A binder for this site on the HP0268 domain-containing protein from Helicobacter has two kinds of chemistry to satisfy. A helix and neighboring strands offer leucine, methionine and aromatic side chains, which gain from being buried. The nearby loops carry acids, amides and a histidine, which need new polar partners once they lose their water.

The target sequence is: MDIKLAREHINQKPVKIAIKKLEEMLEAKKTDIFYCDKENSHKEITNLIEYFAKKGKHAYCREVRYGLDEGDYMYEIHIM

The starting binder is an antibody Fv: VH: EVQLQESGPSLVKPSQTLSLTCSVTGDSELQGRDNWIRKFPGNKLEYMGYINYLGSTNYNPSLESRISITRDTSKNQYYLQLNSVTTEDTATYFCARHDLATKATYWGQGTTLTVSS VL: QAVVTQESALTTSPGETVTLTCRSSTGAVTTSHHANWVQEKPDHLFTGLIGGTSNRAPGVPARFSGSLIGDKAALTITGAQTEDEAIYFCALWYNNLWVFGGGTKLTVL

Predicted starting complex, target first:
Amino acid sequence: MDIKLAREHINQKPVKIAIKKLEEMLEAKKTDIFYCDKENSHKEITNLIEYFAKKGKHAYCREVRYGLDEGDYMYEIHIM
Amino acid sequence: EVQLQESGPSLVKPSQTLSLTCSVTGDSELQGRDNWIRKFPGNKLEYMGYINYLGSTNYNPSLESRISITRDTSKNQYYLQLNSVTTEDTATYFCARHDLATKATYWGQGTTLTVSS
Amino acid sequence: QAVVTQESALTTSPGETVTLTCRSSTGAVTTSHHANWVQEKPDHLFTGLIGGTSNRAPGVPARFSGSLIGDKAALTITGAQTEDEAIYFCALWYNNLWVFGGGTKLTVL
């Protein structure tokens, strides 16, 4: 199962990563906050949330806008 | 809050290799770009390069033959190596974290390096 | 190689609005240059103020704002305070590297 991480610049495509690899990166860096691209479908976000739920963790997701063009957003994910 | 701290020597002899460590603490997002910047006498800033959250690097072309930026994500540290230093490398060295989603930048306090015989 | 140019010095008074500018030798500054504004206070105290042209960093006072004005990036301080006396650098993103301006020394009298 893959997820698209938020793009670094407006002219780039999002980075696609396996959720297992993302989990390893979060653990290695000891962080629980990351950002997913708007191109993720509802199902892709649900799969991410369920992945962490099976491990006893809560993935809180909200739409945010940080300097993006009007109408653009990304998903802020906080694993608790 | 994100905090950065540089560590390493304050004096290095010409032709030696400078090695600096940046330690990052506090909550930050996964997606970051970890930078090295130096400030010369005379208040000029030079961007040296970065390593990002995927491990990819990019270096200022003026330094590319001498610079290496590496990391240890398990320690939340990243490193600068600058080979074959000269007195022209005397500067205050800063590490800085740029969060790619929120666009926030966090700076260390800087460490002054003198290159002298 | 791109050159980033800033005013060398500006003077303002407490309560006044002052605007610092950041010019690119390559042409108009756009959002693709991701203009960054950094404040330097004595003893090498660097604080990131603005990233991505207009995004205020957490904890930065609301009197600081970033924008594009004409062909330049701009940092505006609305209601300058005496503690805003500092050196302000801008950085513009080119070809996966930051290029810093020479800095603007702001005096608040």
């Amino acid at each position: 199962m893959d997820i698209k991480l938020a793009r670094e610049h407006i002219n780039q495509k999002p980075v696609k990563i396996a959720i297992k690899k993302l989990e390893e990166m979060l653990e290695a860096k000891k962080t629980d906050i990351f950002y997913c691209d708007k191109e993720n479908s509802h199902k892709e976000i649900t799969n991410l949330i369920e992945y962490f739920a099976k491990k006893g963790k809560h993935a809180y997701c909200r739409e945010v806008r940080y300097g993006l063009d009007e109408g653009d957003y990304m998903y802020e994910i906080h694993i608790m | 809050e994100v905090q950065l701290q540089e560590s390493g020597p304050s004096l290095v002899k010409p032709s030696q290799t400078l090695s600096l460590t940046c330690s990052v603490t506090g909550d930050s997002e996964l997606q970051g770009r970890d930078n090295w910047i130096r400030k010369f006498p005379g208040n000029k800033l030079e961007y040296m390069g970065y390593i990002n959250y995927l491990g990819s690097t990019n270096y200022n072309p003026s330094l590319e033959s001498r610079i290496s930026i590496t990391r240890d994500t398990s320690k939340n540290q990243y490193y600068l190596q600058l080979n074959s230093v000269t007195t022209e490398d005397t500067a205050t060295y800063f590490c800085a974290r740029h969060d790619l989603a929120t666009k926030a930048t966090y700076w260390g306090q800087g460490t002054t390096l003198t290159v002298s015989s | 190689q791109a050159v980033v140019t800033q005013e060398s010095a500006l003077t303002t008074s407490p309560g006044e609005t002052v605007t610092l500018t950041c010019r690119s030798s390559t042409g108009a500054v756009t959002t693709s240059h991701h203009a960054n504004w950094v404040q330097e206070k004595p003893d090498h105290l660097f604080t990131g103020l603005i990233g991505g042209t207009s995004n205020r960093a957490p904890g930065v006072p609301a009197r600081f704002s970033g924008s594009l004005i004409g062909d330049k990036a701009a940092l505006t301080i609305t209601g300058a305070q005496t503690e805003d006396e500092a050196i302000y650098f801008c950085a513009l993103w080119y070809n996966n590297l930051w290029v810093f301006g020479g800095g603007t020394k702001l005096t608040v009298l």

All structures and binding effects here are computed, with none measured. Numbering is sequential along each chain, and binder residues always carry VH or VL. Each design is compared with its parent, the best design so far.

We begin with VH Q31E, in CDR-H1, where the glutamine lies against target Tyr35 and hydrogen-bonds to its backbone. Relative to the parent, the substitution is predicted to be highly detrimental to binding. No reliable bound arrangement emerges. Glutamate has nearly the same shape but cannot donate a hydrogen bond, so it may leave a charge buried without a partner.

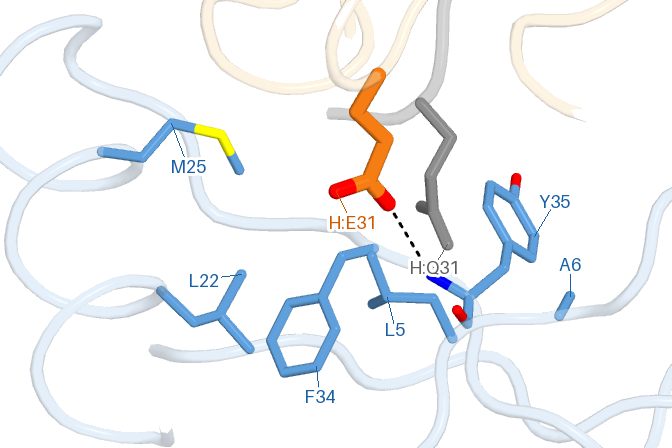
VH Q31E, with the old side chain in gray, the new one in orange, and target residues including Met25, Phe34 and Tyr35 in blue. Each close-up shows one of several predicted models, with close polar atoms joined by dashes; a bond that most other predictions lack is treated as absent in the text.

Next door, VH G32Y replaces a glycine that has no steady contact with the target. The predicted direction for binding is upward, and this design becomes the parent. The tyrosine only grazes target Lys29, but contacts shift elsewhere. VH Asn52 meets target Glu8 and VL Thr31 reaches target Leu68 and Asp69, while VH Glu29 leaves target Tyr35 and VH Leu30 gives up target Leu26 and a backbone bond to Ile33. Replacing a flexible glycine may reshape the loop and reseat the antibody.

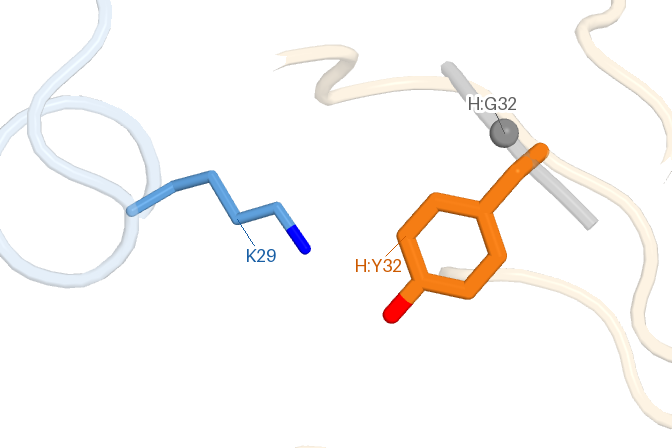
VH G32Y beside target Lys29.

VH D27F+Y53H changes an aspartate with no regular partner and a CDR-H2 tyrosine resting on target Leu5 and Met25. My reading of the prediction is that the pair greatly weakens binding. The phenylalanine only brushes target Lys29, and the histidine hardly reaches target Leu5, Glu8 and Met25, although VH Leu30 regains target Leu26. A smaller, more polar ring probably covers this greasy patch poorly, but either substitution could be responsible.

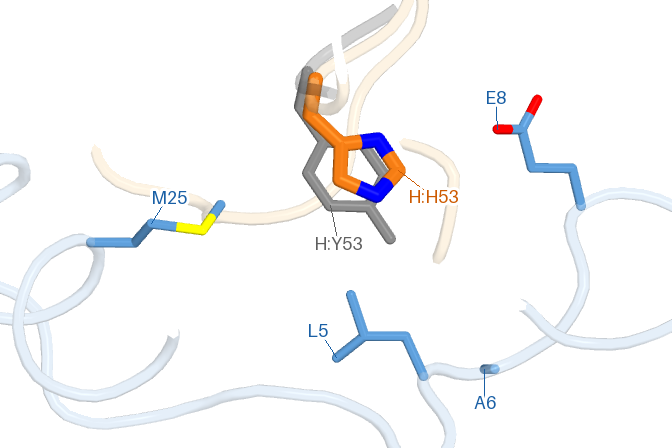
VH Y53H with target Leu5, Ala6, Glu8 and Met25.

In CDR-L1, VL T31S trims a threonine that touches target Leu68 and Asp69 and hydrogen-bonds to the latter. From what the model says, this likely has little effect on binding. Serine loses the packing but keeps the hydrogen bond, suggesting that the methyl group is dispensable.

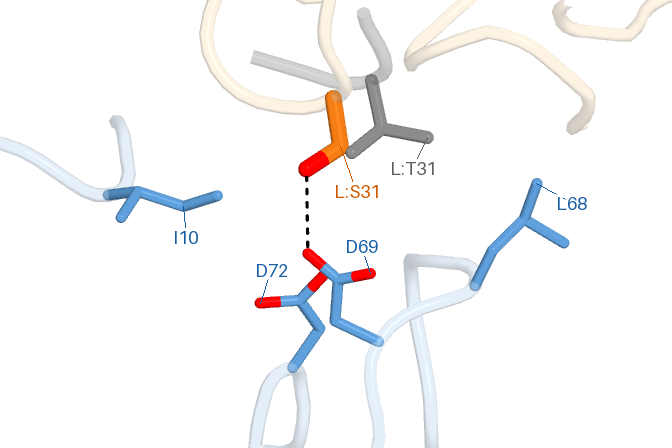
VL T31S among target Ile10, Leu68, Asp69 and Asp72.

VH R97E+L100R alters two CDR-H3 residues: an arginine close to the like-charged target Lys29, and a leucine against target Glu8. Applied to this binder, the pair is predicted to be very damaging to binding. On paper, each new charge faces an opposite one, yet the model finds no convincing complex. There are no contacts to explain the loss or assign it to one substitution.

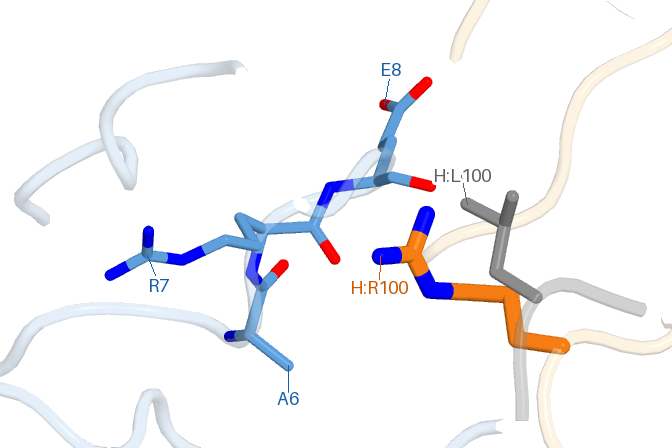
VH L100R, laid onto the earlier design's pose, with target Ala6, Arg7 and Glu8.

VH R33Y replaces an arginine that forms a salt bridge with target Glu8. Compared with the parent, it is expected to be strongly detrimental to binding. The tyrosine sits against Glu8, and VH Asn52 loses both its packing and its hydrogen bond there. New contacts elsewhere with target Ala6 and His9 do not compensate. A rigid, bulky ring may crowd the glutamate away from its polar partners.

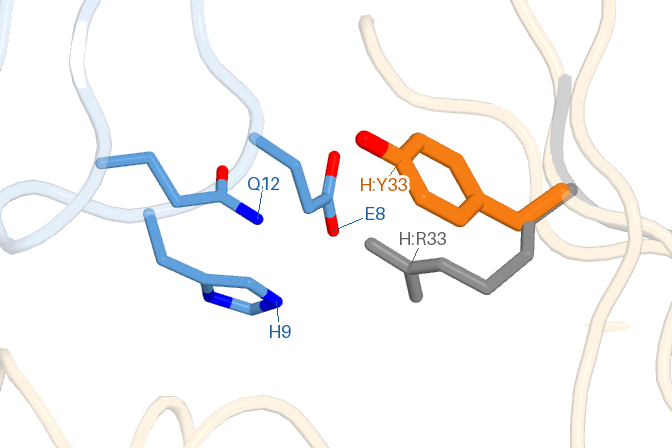
VH R33Y with target Glu8, His9 and Gln12.

VL H34E puts an acid in place of a histidine that leans on target His9. Computed binding moves upward, and the substitution joins VH G32Y in the parent. The glutamate contacts target His9 and Ile10, hydrogen-bonding to the histidine and to the isoleucine's backbone. A carboxylate can accept hydrogen bonds from both an imidazole and a backbone NH, which plausibly explains its fit with this loop.

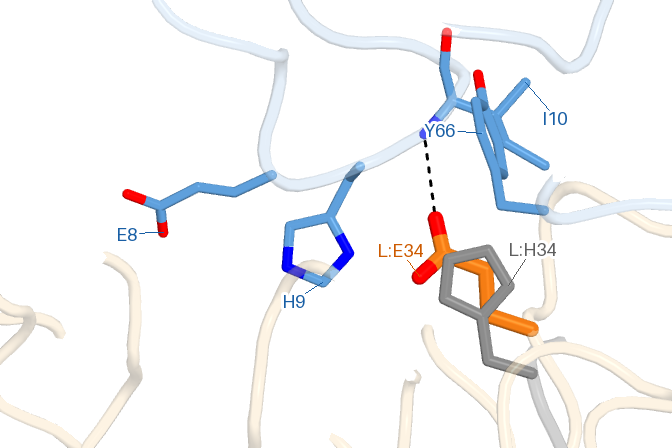
VL H34E with target Glu8, His9, Ile10 and Tyr66.

VH S28A removes the hydroxyl from a serine whose backbone hydrogen-bonds to target Thr31. Going by the prediction, I expect binding to stay about the same. Alanine retains the bond, as one would expect of a main-chain interaction.

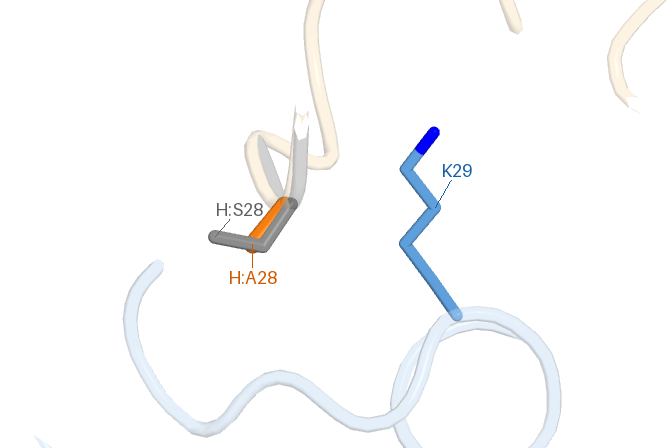
VH S28A near target Lys29.

VH L100I moves the branch point of the leucine lying against target Glu8. The model suggests little effect on binding. Isoleucine makes the same contact, so either aliphatic shape seems to serve.

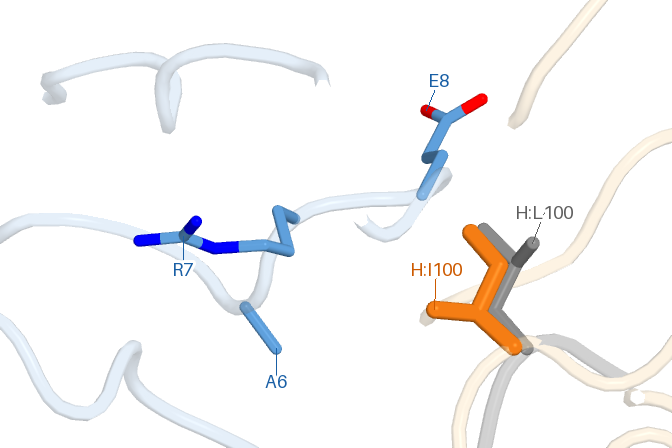
VH L100I alongside target Ala6, Arg7 and Glu8.

VL T31H revisits the threonine that touches target Leu68 and hydrogen-bonds to Asp69. In this binder, the substitution is predicted to be neutral. Histidine rests on target Ile10 and Asp69 and preserves the hydrogen bond. Threonine, serine and histidine can all donate to the aspartate, which may be why they are interchangeable.

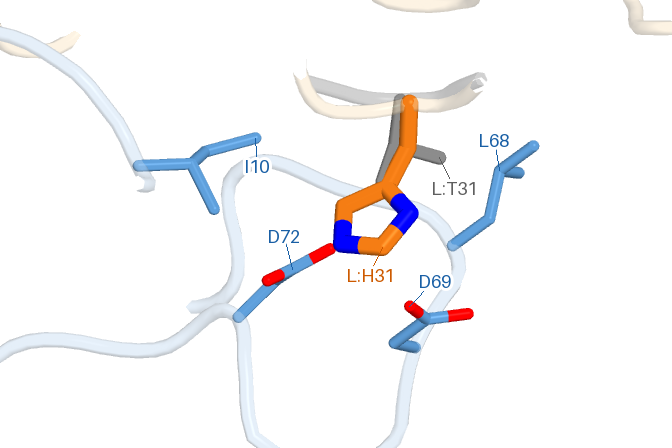
VL T31H among target Ile10, Leu68, Asp69 and Asp72.

VH S28H introduces a ring where the serine holds target Thr31 through its own backbone. Relative to the parent, it is computed to be about neutral for binding. The backbone bond survives again, consistent with a side chain that has little to do.

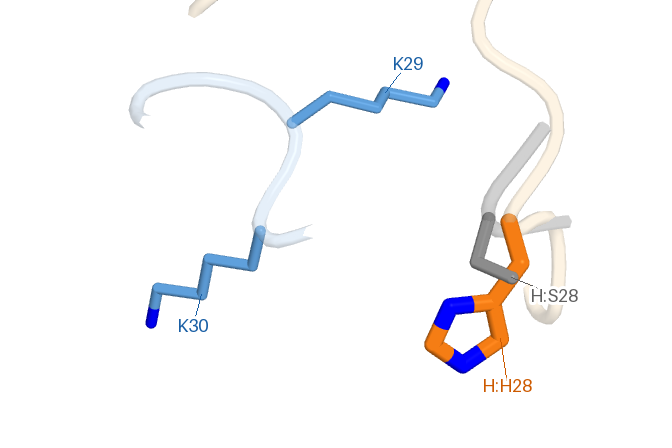
VH S28H near target Lys29 and Lys30.

VH Y32V shrinks the tyrosine that grazes target Lys29. Predicted binding moves in neither direction, so tyrosine stays. Valine has no lasting target contact. Elsewhere, some hydrogen bonds to target His9 give way to new ones involving target His9, Gln12 and Lys29. Since valine does about as well, the earlier gain probably owes more to losing glycine than to adding a ring.

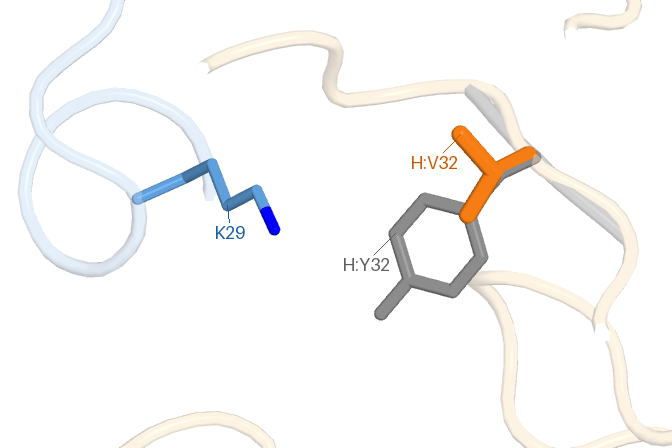
VH Y32V beside target Lys29.

VH L30Q places an amide where leucine nestles against target Met25. My reading of the model is that binding weakens sharply. The glutamine lies against target Lys29 instead. The likely cost is the loss of a nonpolar partner for the methionine on this helix.

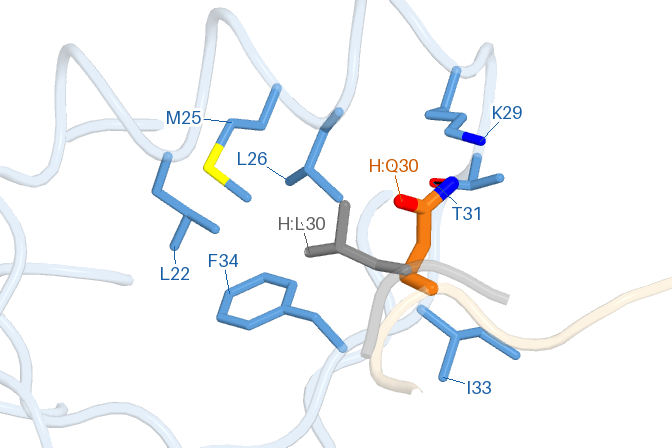
VH L30Q with target residues including Met25, Leu26, Lys29 and Phe34.

In CDR-L2, VL N55S shortens an asparagine that hydrogen-bonds to the backbone of target Tyr66. According to the model, binding is likely unchanged. Serine also bonds to that backbone, so a small polar side chain appears sufficient.

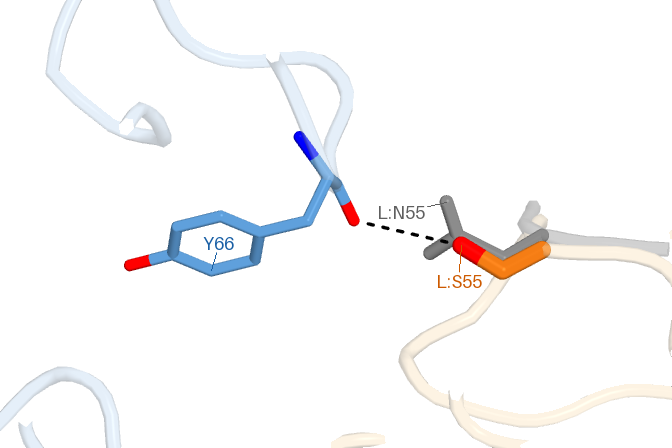
VL N55S next to target Tyr66.

VH R33S+D99L replaces the arginine, which in this parent lies along target Glu8, forms a salt bridge with it and hydrogen-bonds to target His9, together with an aspartate that has no steady target partner. Applied here, the pair is predicted to benefit binding, and both substitutions are carried forward. Serine scarcely reaches Glu8, and the new leucine makes no consistent target contact. However, VH Tyr53 now meets target Glu8 and VH Leu100 gains target Ala6 and Tyr35, while VL Trp93 loses a hydrogen bond to target His9.

The salt bridge is therefore dispensable, at least in this setting. A small residue may let its neighbors close in where tyrosine would not, or VH D99L may reshape CDR-H3. Neither substitution is tried alone, so neither can take the credit.

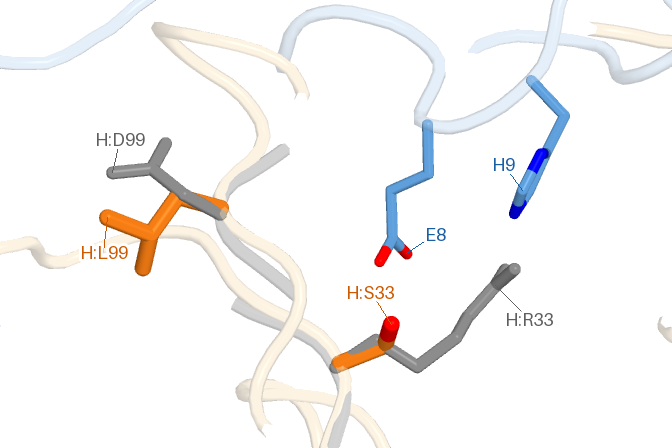
VH R33S+D99L with target Glu8 and His9.

VH L30H+A101L changes the leucine on target Met25 and an alanine on target Tyr35. Against the parent, the pair is predicted to be detrimental to binding. Histidine leaves Met25 for target Lys29 and Thr31, hydrogen-bonding to the latter. The new leucine touches target Tyr35 and Met74, but VH Leu100 loses Tyr35 and VL Thr31 loses target Leu68. VH Arg97 also ceases to sit near target Lys29. Abandoning the methionine echoes VH L30Q and may explain the result, though the larger CDR-H3 side chain could contribute.

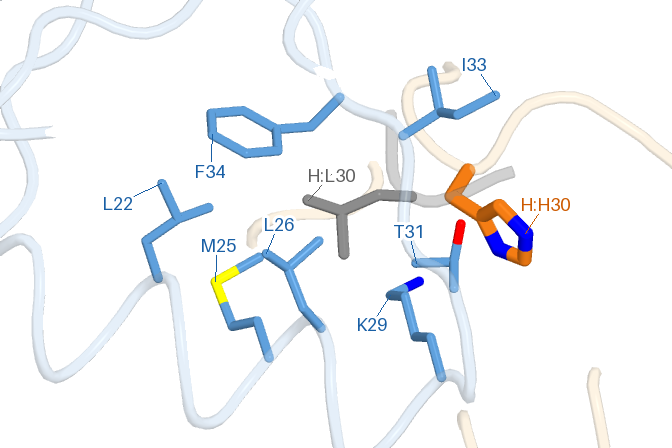
VH L30H with target residues including Met25, Leu26, Lys29 and Thr31.

The best design overall carries VH G32Y+R33S+D99L and VL H34E. It is predicted to bind far better than the starting antibody, with a confidently modelled interface.

Its sequence is: VH: EVQLQESGPSLVKPSQTLSLTCSVTGDSELQYSDNWIRKFPGNKLEYMGYINYLGSTNYNPSLESRISITRDTSKNQYYLQLNSVTTEDTATYFCARHLLATKATYWGQGTTLTVSS VL: QAVVTQESALTTSPGETVTLTCRSSTGAVTTSHEANWVQEKPDHLFTGLIGGTSNRAPGVPARFSGSLIGDKAALTITGAQTEDEAIYFCALWYNNLWVFGGGTKLTVL

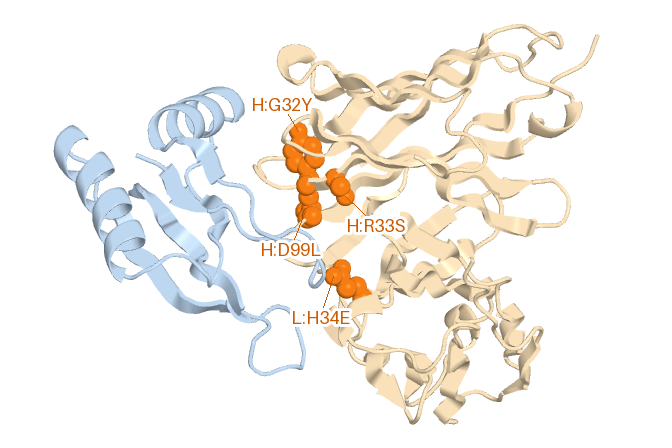
The whole final complex, with the target in pale blue, the binder in pale orange and the side chains that differ from the start as orange spheres.

On the nonpolar side of this site, the predictions favor hydrophobic cover for target Met25 and Leu5, supplied between them by VH Leu30, VH Tyr53 and the untested VH Leu54. They favor a neutral amide at VH position 31 for the backbone of target Tyr35, and an aliphatic residue at VH position 100, where leucine ends up touching target Ala6, Glu8, Tyr35 and Met74.

On the polar side, they favor a carboxylate at VL position 34 for target His9 and the Ile10 backbone. VL positions 31 and 55 accept alternative hydrogen-bonding side chains for target Asp69 and the Tyr66 backbone, and VH position 28 tolerates both small and large residues. VH position 32 does better with tyrosine or valine than with glycine, and serine at VH position 33 is favored in company with leucine at VH position 99.

The predictions argue against polar residues at VH position 30, an acid at VH position 31 and a bulky ring at VH position 33. They also disfavor the pairs VH D27F+Y53H and VH R97E+L100R, the latter a warning against choosing a charge simply because its opposite lies nearby.